Side-chain swaps in a minibinder against an Ignavibacteria adenylate cyclase

Target, adenylate cyclase from Ignavibacteria (possibly a single domain): MSNKIKNSSSKRLEIERKFLVKNNAWRKGAKGVIYQQGYLSTDSSRTVRVRLEGKFGKLTIKGKKIGIAGDEFEYDIPLNDTKYLLKKICKQPIISKKRYKVPHGGLVWEVDVFEGENKGLVIAEVELKNAEQKFKMPAWLGKEVTRDRRFRNANLVANPFSKWKDKLTR

Starting binder: MKRKLTDEEKKKLAEILGDDLMLLVKLPKNANLSPEEAEKAIINLVIMRTVARNEGIKSEEDLLKLFKEIEKASQ

All structures and effects reported here were computed by prediction, and none was measured.

Mutant 1. The starting binder received R3I, D20N, E39I and R53L. Arg3, in the N-terminal loop, had hydrogen-bonded to the backbone of target Ser10. Asp20, Glu39 and Arg53 had formed salt bridges with target Arg46, Lys91 and Asp81, respectively. The prediction was a large step backward. No reliable pose emerged. Removing so many charge pairs together was a plausible cause, although their individual importance remained unknown.

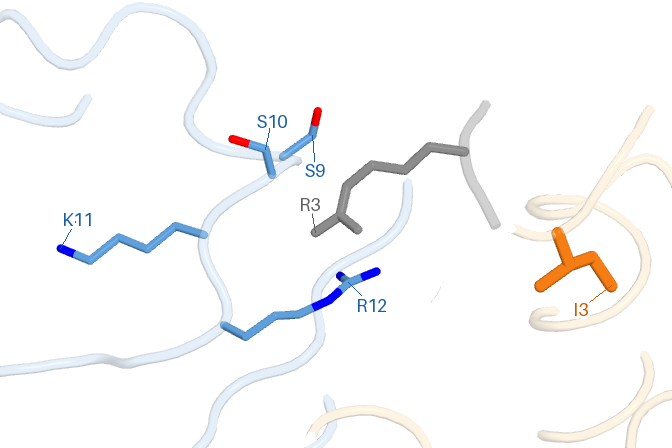
R3I, overlaid on the earlier pose near target Ser10 and Arg12, with the old side chain gray, the new one orange and target residues blue. Each close-up shows one of several predicted models, with close polar atoms joined by dashes; the discussion ignores those that don't recur across predictions.

Mutant 2. V46I and N54H altered binder helix 3, where Val46 had packed against target Leu40, Leu59 and Leu85, and Asn54 against target Tyr75. The pair seemed not to matter for predicted binding, and the starting design was kept. His54 added a hydrogen bond to the backbone of target Asp76, but Ile46 only grazed the leucines and binder Thr50 lost target Ile77. These changes may have offset one another.

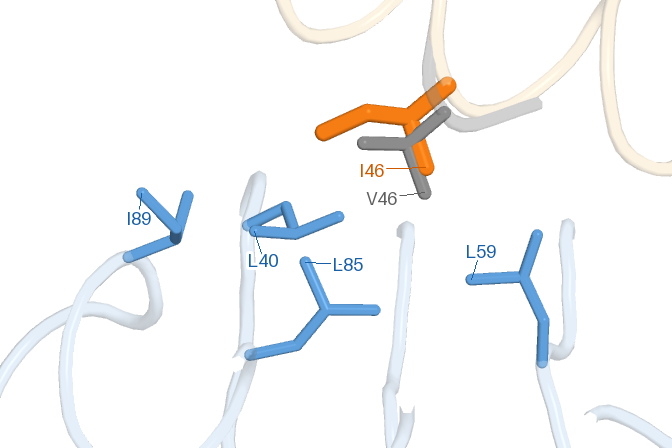
V46I beside target Leu40, Leu59, Leu85 and Ile89.

Mutant 3. R3T, L5W, E9D and T50F were combined. Binder Arg3 had touched target Ser10, Leu5 and Glu9 had rested on target Phe73, and Glu9 had also paired with target Arg12. Thr50 had lain against target Leu59, Tyr75 and Ile77. The set probably impaired binding, according to the prediction, and no pose was trustworthy. The new aromatic rings may have crowded occupied space, or the shorter aspartate may have reached Arg12 poorly.

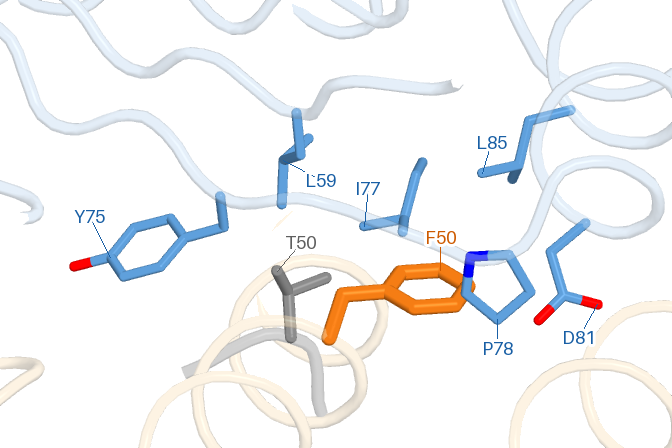
T50F among target Leu59, Tyr75, Ile77 and Leu85.

Mutant 4. E9H, E39K and I47V replaced the glutamates paired with target Arg12 and Lys91, and the isoleucine packed against target Val48 and Ile61. They rendered the binder less sticky in the prediction, and its placement was uncertain. Lys39 would have faced a like charge, His9 would have lacked the acid that suited Arg12, and Val47 would have filled less space. Any of these could have contributed.

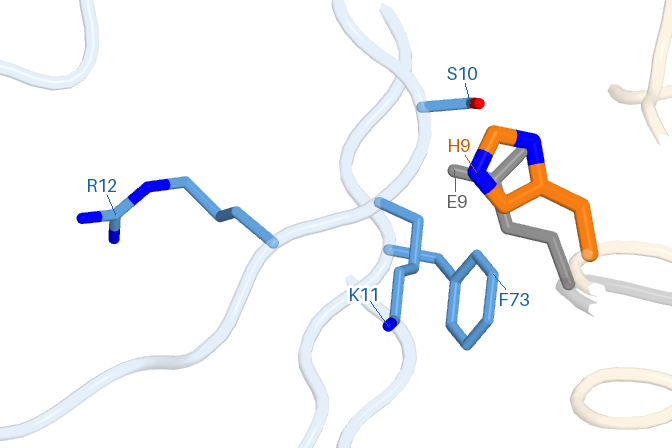
E9H near target Arg12 and Phe73.

Mutant 5. D7Q and E15K in helix 1 and N32P in a loop accompanied N54H. Of the old residues, only Asn54 had steadily touched the target, at Tyr75. This looked like a large improvement in predicted binding and became the best design so far. His54 packed against target Tyr75 and Asp76 and hydrogen-bonded to the Asp76 backbone, while the others stayed off the interface. That bond had also appeared in mutant 2 without a net gain, so histidine could not be given the credit. A stiffer loop or altered surface charge may have helped.

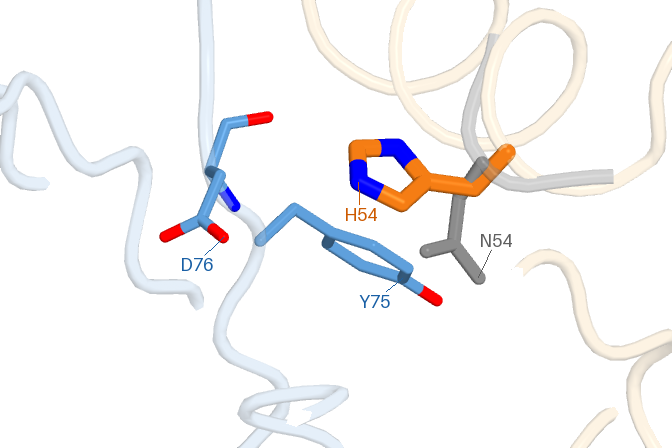
N54H beside target Tyr75 and Asp76.

Mutant 6. L24A and I43V were added to mutant 5. Leu24, in helix 2, had made no lasting target contact, whereas Ile43, in helix 3, had packed against target Leu40 and Val48. The swaps seemed to help predicted binding, making this the best design so far. Val43 kept those partners and also touched target Arg46. A smaller hydrophobic group may have let the helix settle better, although an indirect effect of Ala24 was also possible.

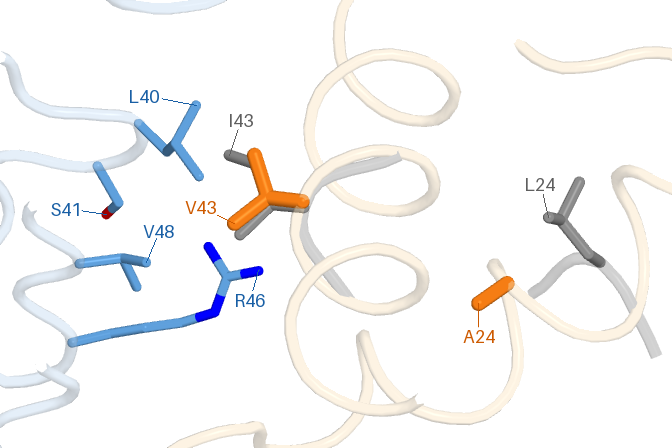
I43V and L24A, shown with target Leu40, Arg46 and Val48.

Mutant 7. M1Q, I47A and L64I were made in mutant 6. Met1 and Leu64, the latter in helix 4, had no steady target partners, while Ile47 had packed against target Val48 and Ile61. Binding was predicted to be severely impaired. Ala47 retained Ile61 but lost Val48, and binder Leu13 now touched Ile61. Alanine probably left a hydrophobic gap, though the other swaps could not be excluded.

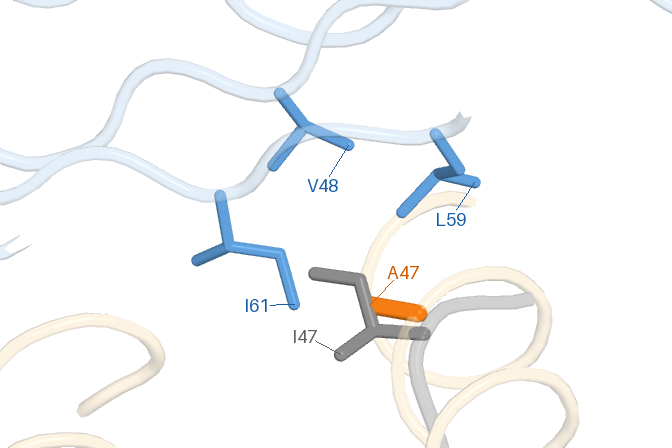
I47A facing target Val48, Leu59 and Ile61.

Mutant 8. I16W, D20Q, N44E and R53Y were introduced into mutant 6. Ile16, in helix 1, had nestled among target Arg46, Ile61, Lys62, Gly63 and Phe73. Asn44 had hydrogen-bonded to target Arg46, Arg53 had touched target Pro78, and Asp20 no longer had a steady partner. The modelled binder became far less sticky and found no dependable pose. Tryptophan may have been too large for the enclosed site of Ile16, but its effect was not separable from the rest.

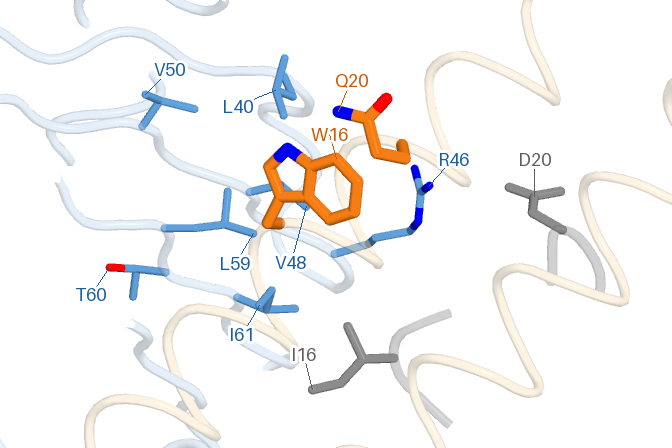
I16W and D20Q, overlaid on the earlier pose near target Arg46, Val48 and Ile61.

Mutant 9. D20Q, V43Q and V46W were also made in mutant 6. Binder Val43 had packed against target Leu40, Arg46 and Val48, and binder Val46 against target Leu40 and Leu85; Asp20 had no regular contact. The computed result was a major setback. The pose shifted, Gln43 scarcely reached Leu40, Trp46 had no steady partner, and the salt bridges to target Arg12 and Lys91 disappeared. A polar amide and a bulky ring probably suited this closely packed, nonpolar patch poorly.

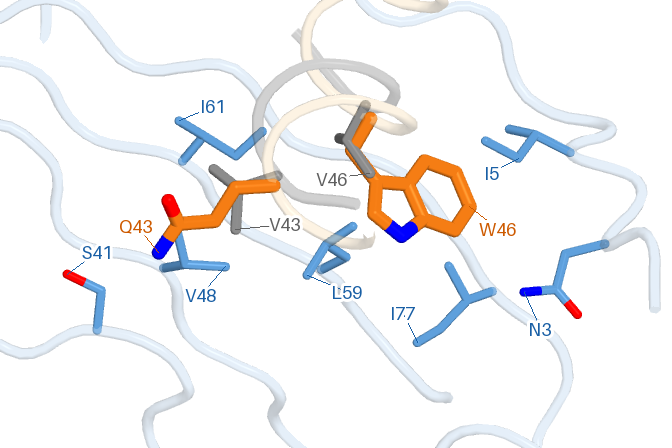
V46W and V43Q, with the old binder overlaid on the new pose, near target Val48, Leu59 and Ile61.

Mutant 10. K26R in helix 2 and A31E in the following loop replaced residues with no persistent target contact. Predicted binding seemed essentially unaffected, and mutant 6 remained the best design so far. Neither new side chain engaged the target, which fitted the lack of effect.

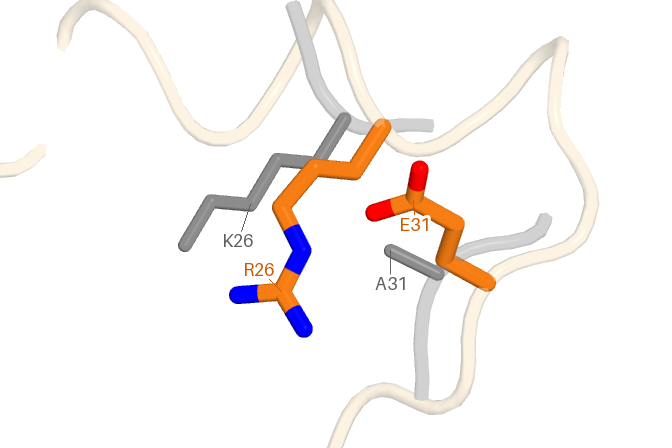
K26R and A31E, with no target residue near enough to be drawn.

Mutant 11. M1Q, A31E and V46I were combined in mutant 6. Of the old residues, only Val46 had engaged the target, at Leu40 and Leu85. By the prediction, the combination probably improved binding, and it became the best design so far. Ile46 packed against Leu40 alone, and Gln1 and Glu31 remained off the interface. The contacts did not explain the gain, and both V46I and A31E had appeared earlier in neutral mutants.

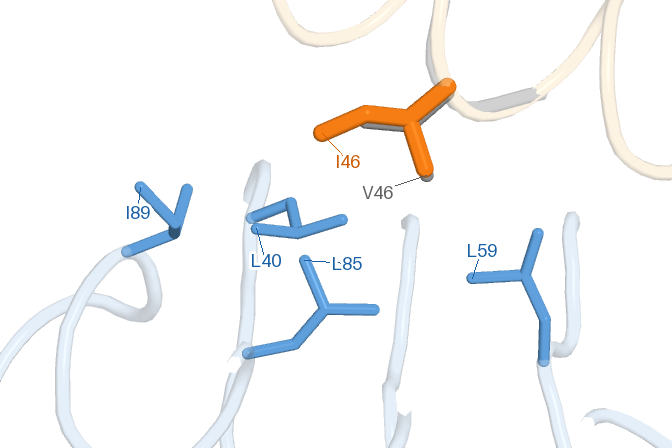
V46I with target Leu40, Leu59, Leu85 and Ile89.

Mutant 12. R3L, L5T, T6V and L17A were made in mutant 11. Binder Arg3 had sat near the like charge of target Arg12, Leu5 had packed against target Phe73, Leu17 had brushed target Arg46, and Thr6 had no steady partner. The swaps left the binder much less sticky in the model. The pose moved, Thr5 merely skimmed target Tyr84 and Ile89, and binder Glu9 lost Arg12 and Phe73. New contacts, including a salt bridge from binder Arg49 to target Asp81, did not compensate. Losing the leucine on Phe73 may have unseated this end of the binder.

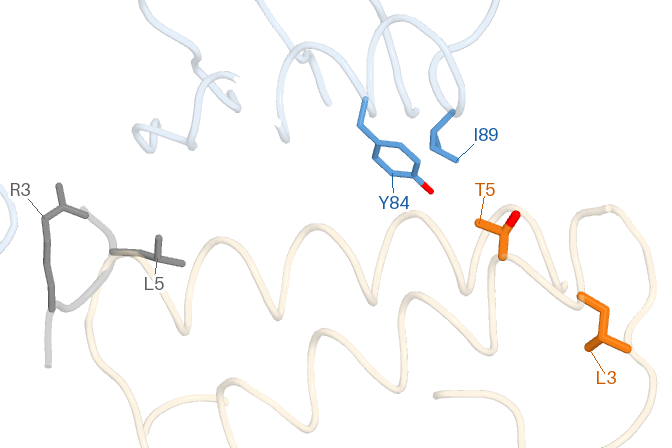
L5T and R3L, with the old binder overlaid on the new pose, near target Tyr84 and Ile89.

Mutant 13. E9M and K40E were introduced into mutant 11. Glu9 had bridged to target Arg12 and packed against target Phe73. Binder Lys40, in helix 3, had lain against target Arg46 despite their like charges, with a backbone hydrogen bond between them. The prediction looked like a long step backward. Glu40 formed a salt bridge with Arg46, but the pose changed and Met9 had no stable contact. Binder Leu5 and Lys12 lost target Phe73 and Asp71, respectively, and binder Ile70 and Ala73 moved onto Phe73. Glu9 may have anchored the original arrangement, or Glu40 may have favored another.

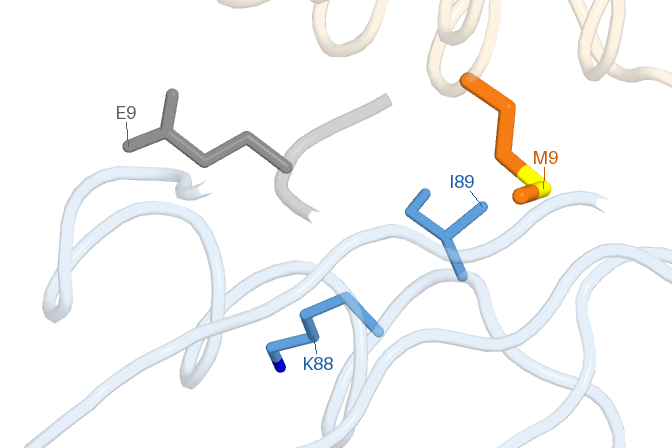
E9M, with the old binder overlaid on the new pose, near target Lys88 and Ile89.

Mutant 14. I47A and R53M altered helix 3 of mutant 11, where Ile47 had contacted target Val48 and Ile61, and Arg53 target Pro78. The pair seemed to hurt predicted binding badly. Ala47 again lost Val48 as binder Leu13 picked up Ile61, and Met53 found no steady partner. The resemblance to mutant 7 suggested a cavity at position 47, possibly compounded by the lost Pro78 contact.

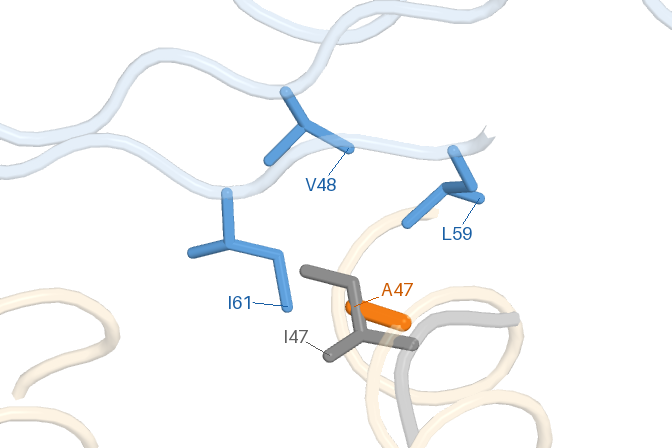
I47A opposite target Val48, Leu59 and Ile61.

Mutant 15. A41G and I47A were made in the same helix of mutant 11. Ala41 had no lasting target contact, and Ile47 had rested on target Val48 and Ile61. Computed binding was greatly impaired. Ala47 kept only Ile61, and binder Ile16 and Lys40 lost their packing against target Ile61 and Arg46, respectively. Glycine may have loosened the helix. However, I47A had accompanied a large loss with every set of partner swaps, making underpacking the likeliest shared cause.

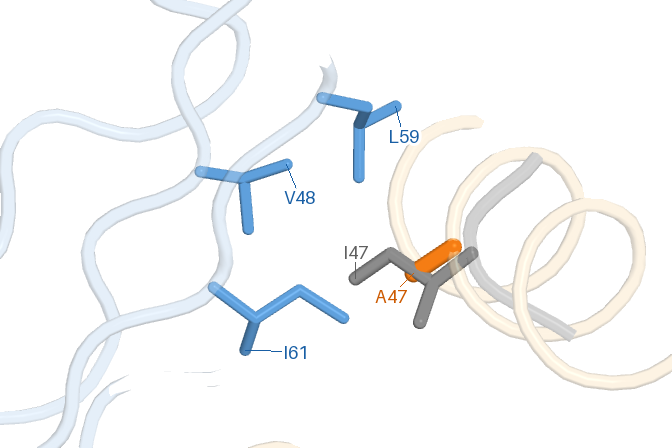
I47A alongside target Val48, Leu59 and Ile61.

The best design overall was mutant 11, which carried M1Q, D7Q, E15K, L24A, A31E, N32P, I43V, V46I and N54H. It had a confidently modelled interface and far better predicted binding than the start.

Final binder: QKRKLTQEEKKKLAKILGDDLMLAVKLPKNEPLSPEEAEKAIVNLIIMRTVARHEGIKSEEDLLKLFKEIEKASQ

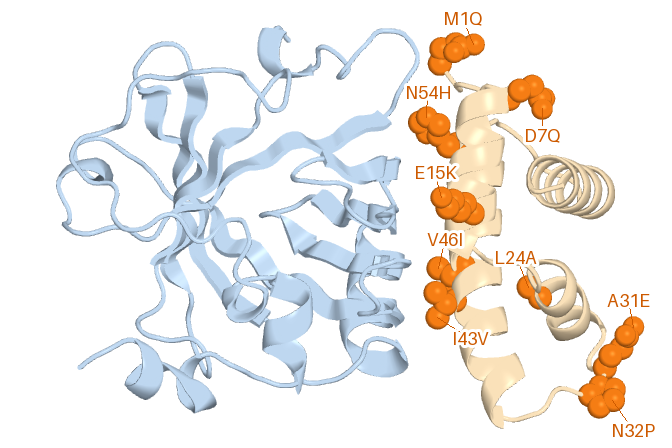
The final complex, with the target pale blue, the binder pale orange and side chains differing from the start as orange spheres.

The predictions favored medium-sized aliphatic side chains against the target's hydrophobic strands. The clearest case was binder Ile47 on target Val48 and Ile61, flanked by Val43 and Ile46 on target Leu40. Binder Leu5, Leu13 and Ile16 covered target Phe73, while Thr50, Val51 and His54 met target Tyr75. Around this core, the favored designs kept acids at binder positions 9 and 39 for target Arg12 and Lys91, a lysine at 12 for target Asp71, Asn44 for target Arg46, and Arg53 against target Pro78.

The predictions disfavored mutants that shrank Ile47, replaced Glu9 or Leu5, placed glutamine at 43, or put large aromatics at 16, 46 or 50. Because swaps always came in groups, these preferences were inferences. Every predicted gain included swaps away from the interface, and a new hydrogen bond or salt bridge did not by itself signal stronger predicted binding.